# A minibinder against a GCN5 family acetyltransferase

The target was a GCN5 family acetyltransferase from Pseudomonadota, one of a group of enzymes that transfer acetyl groups from acetyl-CoA. The site spanned several helices and the adjoining strands and loops, mixing charged side chains with exposed hydrophobic ones.

Target sequence: MNVHPLVRSADIGDAMSIQSLYRQLVDDEKVNVSEQQLQEIGDDSRAQLFVCEVDDTVCGTVLVSLCLDVMYGQQPFAVVENFVVDTACRGRGIGRTLFREAENFCRTRNASKIMLLSSISRESAHRFFEGVGFRTDFKRGFVKYRSQFD

Starting binder, a two-helix design of 67 residues: MTEIQKILTRVQDGFFALERERRREIFELKKSGSPASKAKIETLRGEIRALARANNESMNALFALEQ

No binding was measured; all structures and outcomes here came from computational prediction. Each design was compared with the parent sequence, meaning the best one up to that point.

## Design 1: leucine in place of Phe27

Phe27, on the binder's first helix, rested against the target's Ile12 and Gln39. With leucine there, computed binding went down sharply, and the binder could not be placed reliably. Leucine is also hydrophobic, so the patch probably needed the reach and broad face of the ring.

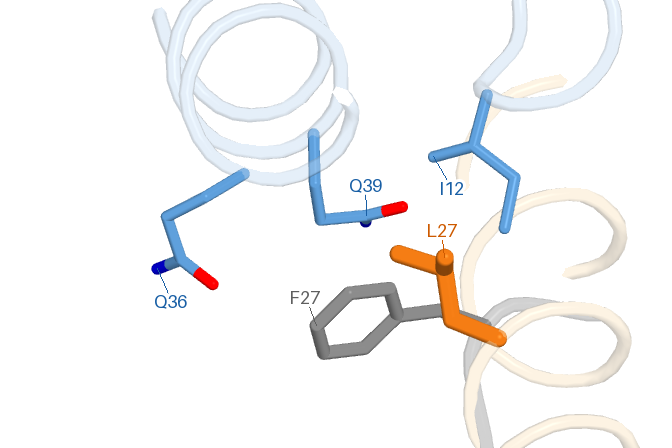
Leucine (orange) in place of Phe27 (gray), overlaid on the parent's pose, with target Ile12, Gln36 and Gln39 in blue. Throughout, dashed lines are the polar contacts of just the one model drawn; some don't hold up in repeat predictions, and the text doesn't count them.

## Design 2: leucine in place of Arg45

On the binder's second helix, Arg45 formed a salt bridge with target Asp11. The mutation was predicted to be neutral and was not kept. Leucine only grazed Asp11, which suggested that the bridge was dispensable in this background.

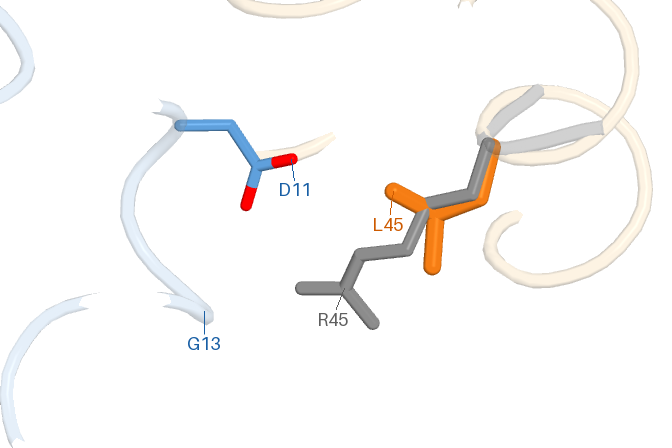
Leucine in place of Arg45, near target Asp11 and Gly13.

## Design 3: leucine in place of Arg53

Two turns further along, binder Arg53 lay against Leu6 on a target strand. The leucine variant was predicted to bind worse, and its position on the target was uncertain. Two leucines might seem a natural pair, but arginine's length or charge may have mattered near this rather acidic site.

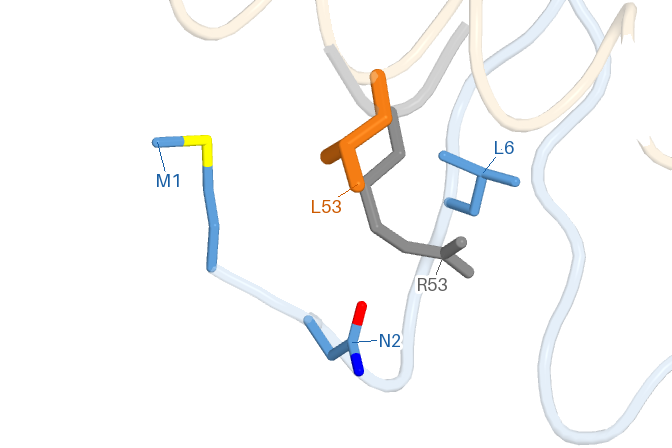
Leucine in place of Arg53, with target Met1, Asn2 and Leu6.

## Design 4: tyrosine in place of Arg49, serine in place of Phe63

Both mutations fell on the binder's second helix. Arg49 touched target Leu6 and paired with target Glu53, although it sat near the like charge of target Arg8. Phe63 covered the target's Asn104, Arg107 and Thr108.

Predicted binding was far weaker, and no trustworthy complex emerged. Losing the salt bridge, the aromatic packing or both could have been responsible.

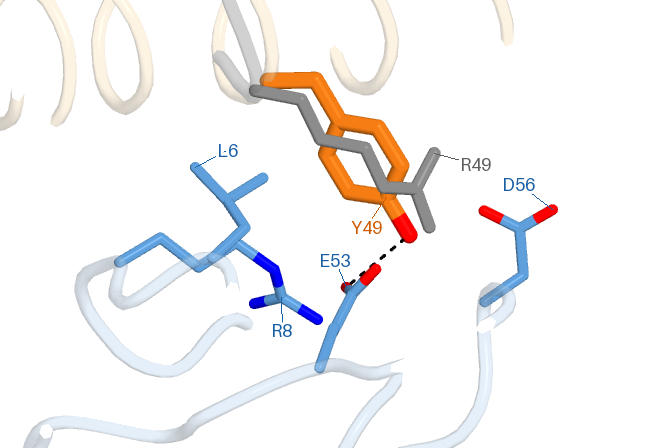
Tyrosine in place of Arg49, among target Leu6, Arg8, Glu53 and Asp56.

## Design 5: glutamate in place of Arg45

This mutation reversed the charge of binder Arg45, the partner of target Asp11. It was predicted to be strongly deleterious, leaving the binding geometry unresolved. Since leucine had been tolerated here, the likely cause was repulsion between the new carboxylate and Asp11, more than the missing bridge.

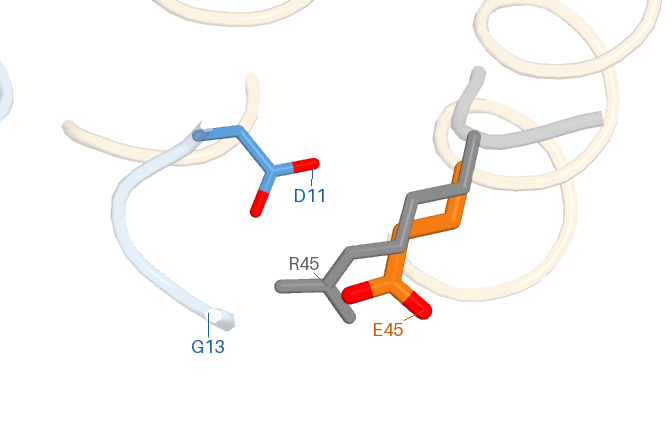
Glutamate in place of Arg45, near target Asp11 and Gly13.

## Design 6: alanine in place of Met59

Met59, on the binder's second helix, made only glancing contact with target Asn104 and Thr108. The alanine variant was a poorer predicted binder and could not be positioned with confidence. Such light contacts hardly explained the loss, though a methyl group may have been too small to support the local packing.

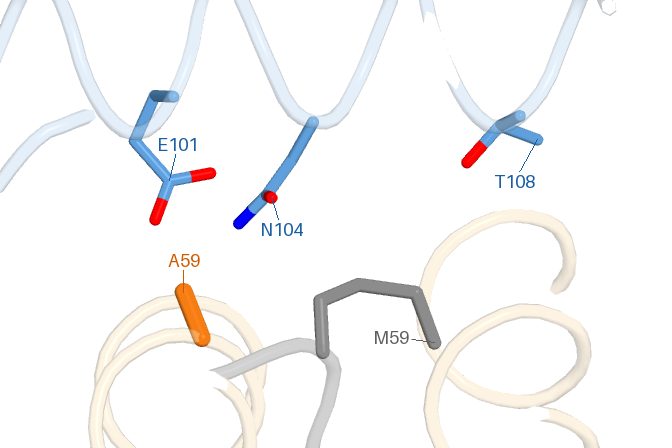
Alanine in place of Met59, with target Glu101, Asn104 and Thr108.

## Design 7: histidine in place of Gln67

Gln67, at the binder's C terminus, had no persistent contact with the target. Computed binding was essentially unchanged with histidine, and the parent sequence stood. Histidine found no partner either, as one might expect of a loose chain end, although elsewhere binder Arg20 settled against target Asp43.

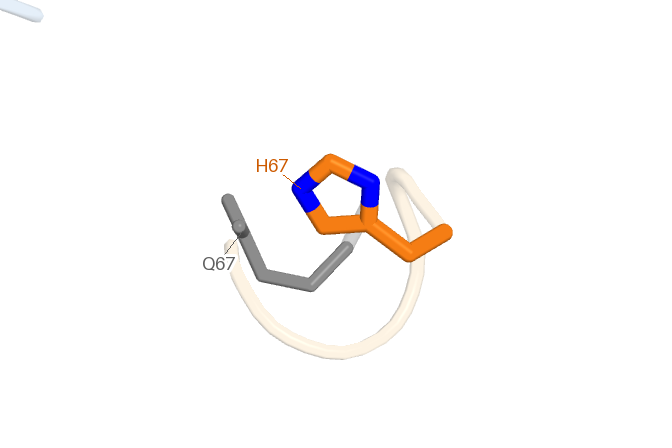
Histidine in place of Gln67, with the parent overlaid on the new pose and no target residue near enough to draw.

## Design 8: methionine in place of Gln12, alanine in place of Phe27

On the binder's first helix, Gln12 lay against target Phe105 and Thr108 and hydrogen-bonded to Thr108 and Arg109. Binder Phe27 covered target Ile12 and Gln39.

The double mutant was predicted to bind much worse and had no dependable placement. Removing the ring might have sufficed, given design 1, but methionine also lacks glutamine's hydrogen-bonding amide, and the two effects could not be separated.

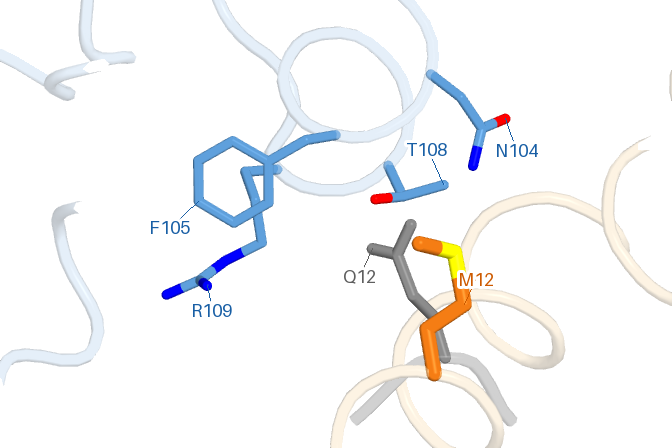
Methionine in place of Gln12, with target Asn104, Phe105, Thr108 and Arg109.

## Design 9: alanine in place of Asp13, valine in place of Arg49

Asp13, on the binder's first helix, paired with target Arg109, while Arg49 on the second paired with target Glu53 and touched target Leu6. Computed binding fell steeply, and the arrangement of the chains was uncertain. Removing a salt bridge from each helix was a plausible cause, but neither mutation was tested alone.

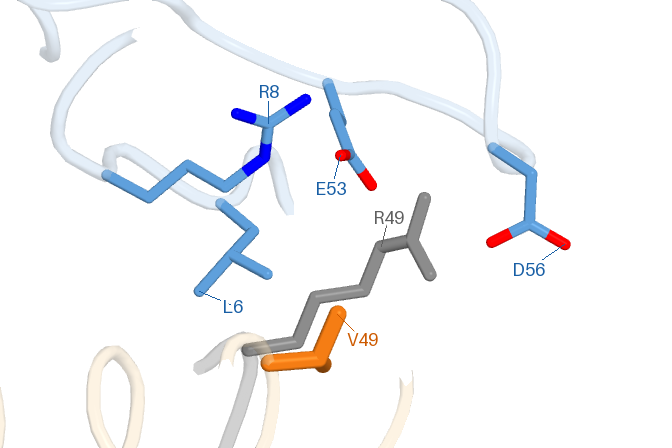
Valine in place of Arg49, among target Leu6, Arg8, Glu53 and Asp56.

## Design 10: methionine in place of Arg20

Arg20, on the binder's first helix, just brushed target Gly42 and Asp43. Methionine was predicted to be deleterious and gave no well-defined complex. It offered a long side chain without a charge, so attraction toward Asp43 may have counted for more than the slight contact implied.

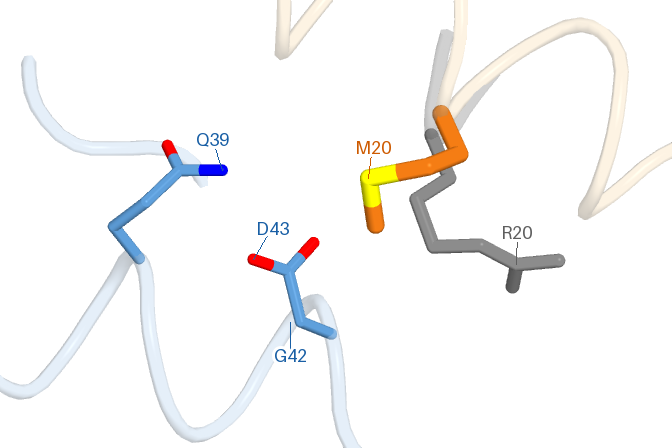
Methionine in place of Arg20, overlaid on the parent's pose, near target Gln39, Gly42 and Asp43.

## Design 11: alanine in place of Leu8

Leu8, early in the binder's first helix, scarcely reached target Thr108. With alanine, predicted binding was much stronger, and this design replaced the starting binder as the parent sequence.

Alanine made the same marginal contact, so the contacts at this position did not explain the gain. Its high helix propensity may have helped, or its small size may have let neighbouring side chains settle.

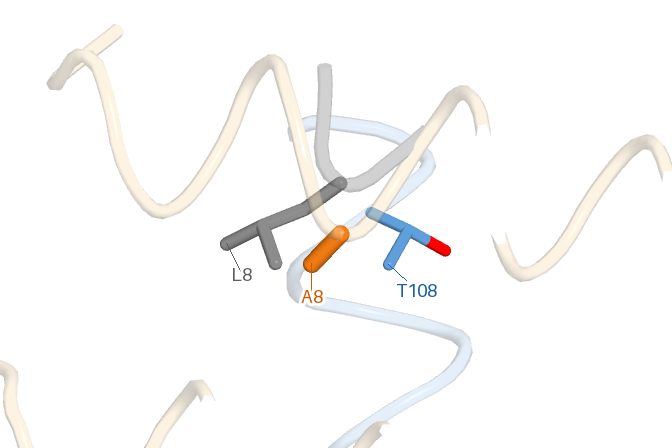
Alanine in place of Leu8, near target Thr108.

## Design 12: valine in place of Met59

In the parent sequence carrying Ala8, binder Met59 sat against target Asn104. Valine was predicted to be beneficial and was carried forward.

It kept the contact with Asn104. A compact, branched side chain may have supplied enough bulk with less flexibility to lose than methionine. That would also fit the loss with alanine, although alanine had been tried while Leu8 was still present.

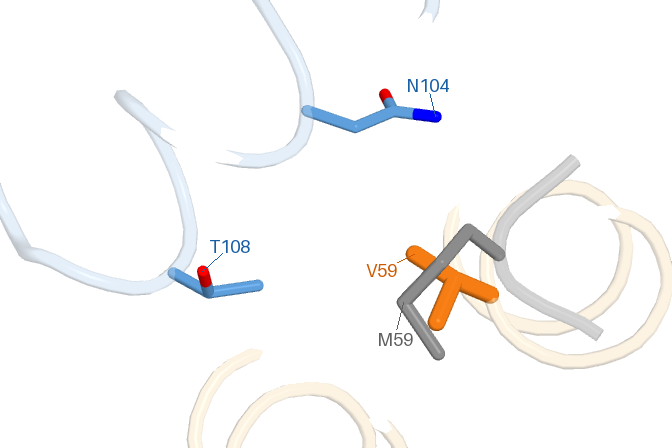
Valine in place of Met59, beside target Asn104 and Thr108.

## Design 13: aspartate in place of Phe16, leucine in place of Arg53

Phe16, midway along the binder's first helix, nestled against target Gln48 and Phe105, and binder Arg53 lay on target Leu6. The pair of mutations made a far poorer predicted binder and was dropped.

Asp16 formed a salt bridge with target Arg109, Leu53 retained the Leu6 contact, and binder Gln5 gained a hydrogen bond to the backbone of target Arg107. The new polar contacts probably could not replace the aromatic packing, but Leu53 had been unfavorable alone and may have shared the blame.

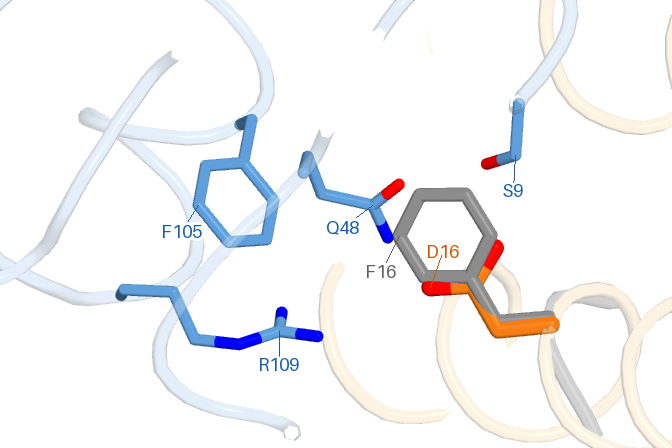
Aspartate in place of Phe16, with target Ser9, Gln48, Phe105 and Arg109.

## Design 14: lysine in place of Arg20

Binder Arg20 still only skimmed target Gly42 and Asp43. Predicted binding stayed about level with lysine, so the parent sequence was retained. Lysine leaned on Asp43, and the contrast with methionine suggested that positive charge mattered here more than the group carrying it.

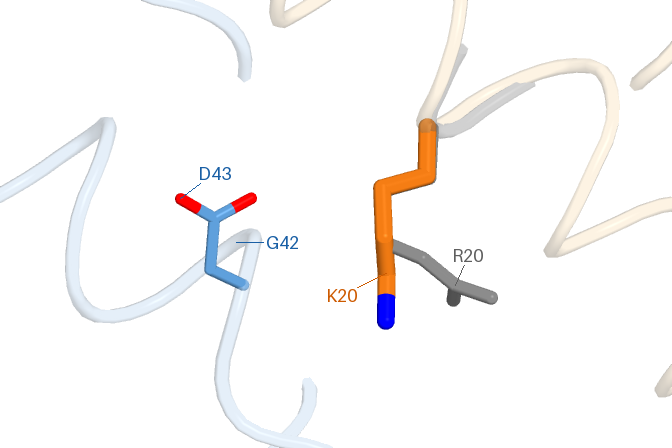
Lysine in place of Arg20, beside target Gly42 and Asp43.

## Design 15: histidine in place of Asn56

Asn56, on the binder's second helix, hydrogen-bonded to the backbone of target Val7 and touched target Glu101. Histidine was predicted to be strongly deleterious and was not kept.

The ring contacted Glu101 and hydrogen-bonded to it, but the backbone bond disappeared. So did the salt bridge from binder Arg49 to target Asp56 and the hydrogen bond from binder Asn60 to target Glu101, while binder Phe16 gained contact with target Phe50. The bulkier side chain probably shifted the helix where a small amide had fitted.

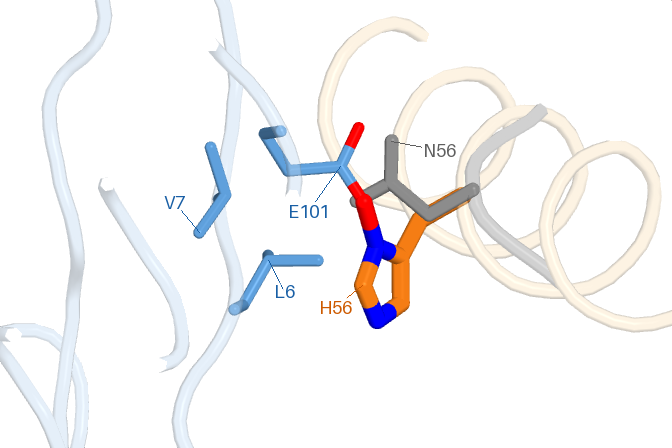
Histidine in place of Asn56, with target Leu6, Val7 and Glu101.

## Design 16: glutamate in place of Gln5, lysine in place of Arg20

Gln5, near the start of the binder's first helix, had no lasting target contact in the parent sequence, and binder Arg20 lightly touched target Gly42 and Asp43. Computed binding went up, and both mutations were carried forward.

Glu5 formed a salt bridge with target Arg107, and Lys20 again rested on Asp43. Because lysine alone had been neutral in the same parent sequence, the gain most likely came from the new charge pair at Glu5.

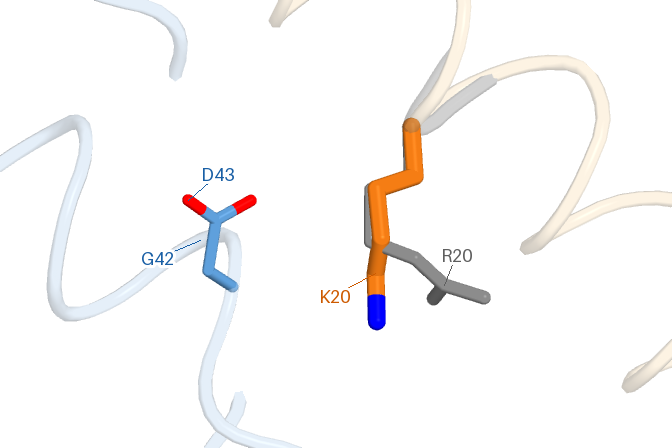
Lysine in place of Arg20 in the double mutant, with target Gly42 and Asp43.

## Design 17: glutamine in place of Arg45, alanine in place of Phe63

Binder Arg45 now bridged target Asp11 and Asp14, despite lying near target Arg8. Binder Phe63 still covered target Asn104, Arg107 and Thr108. The design was predicted to bind far worse and was set aside.

Gln45 hardly reached Asp11, and Ala63 held no stable contact. Binder Glu5 and Glu66 lost their salt bridges to target Arg107, with Glu5 merely lying against it, and binder Arg23 lost its hydrogen bond to the backbone of target Gly42. The earlier tolerance of Leu45 pointed toward the missing ring, but neither mutation was isolated.

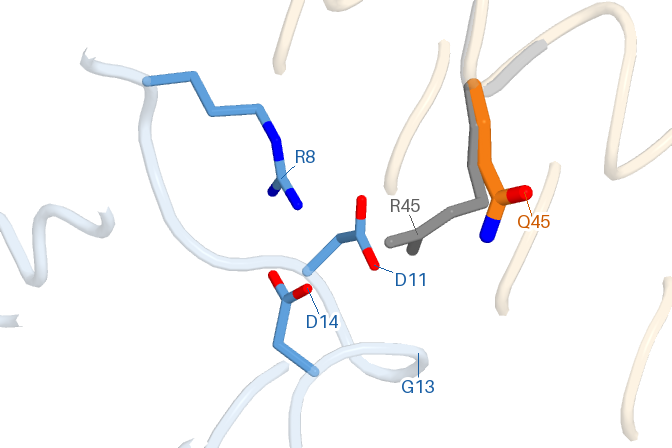
Glutamine in place of Arg45, with target Arg8, Asp11, Gly13 and Asp14.

## The best design and what the target favored

Design 16, carrying Glu5, Ala8, Lys20 and Val59, was the best overall and was predicted to bind far better than the starting binder, with a confidently modelled interface.

Its sequence: MTEIEKIATRVQDGFFALEKERRREIFELKKSGSPASKAKIETLRGEIRALARANNESVNALFALEQ

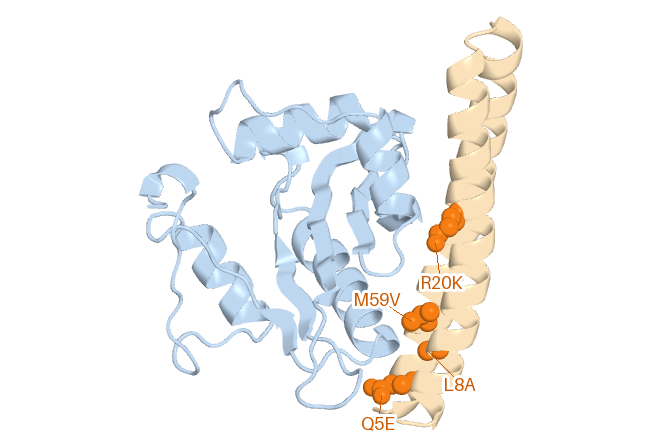
The whole complex, with the target pale blue, the binder pale orange and the side chains that differ from the start as orange spheres.

The predictions favored aromatic rings at binder positions 27, 16 and 63, lying respectively on the target's Ile12, Phe105 and the helical surface from Asn104 to Thr108. Only Phe27 was tested alone, and even leucine was a poor substitute. They also favored a small amide at binder position 56, reaching the backbone of target Val7, along with alanine at position 8 and compact valine at 59.

Around these, the predictions favored complementary charges on the binder: an acid at position 5 for target Arg107, lysine or arginine at 20 for target Asp43, and arginine over leucine at 53. The polar contacts of binder Gln12, Asp13 and Arg49 looked worth keeping, on the weaker evidence of paired mutations. The changes to avoid were an acid at binder position 45, facing target Asp11, a loss of charge at 20, a bulkier ring at 56, trimming 59 to alanine, and giving up aromatic packing for small or charged side chains.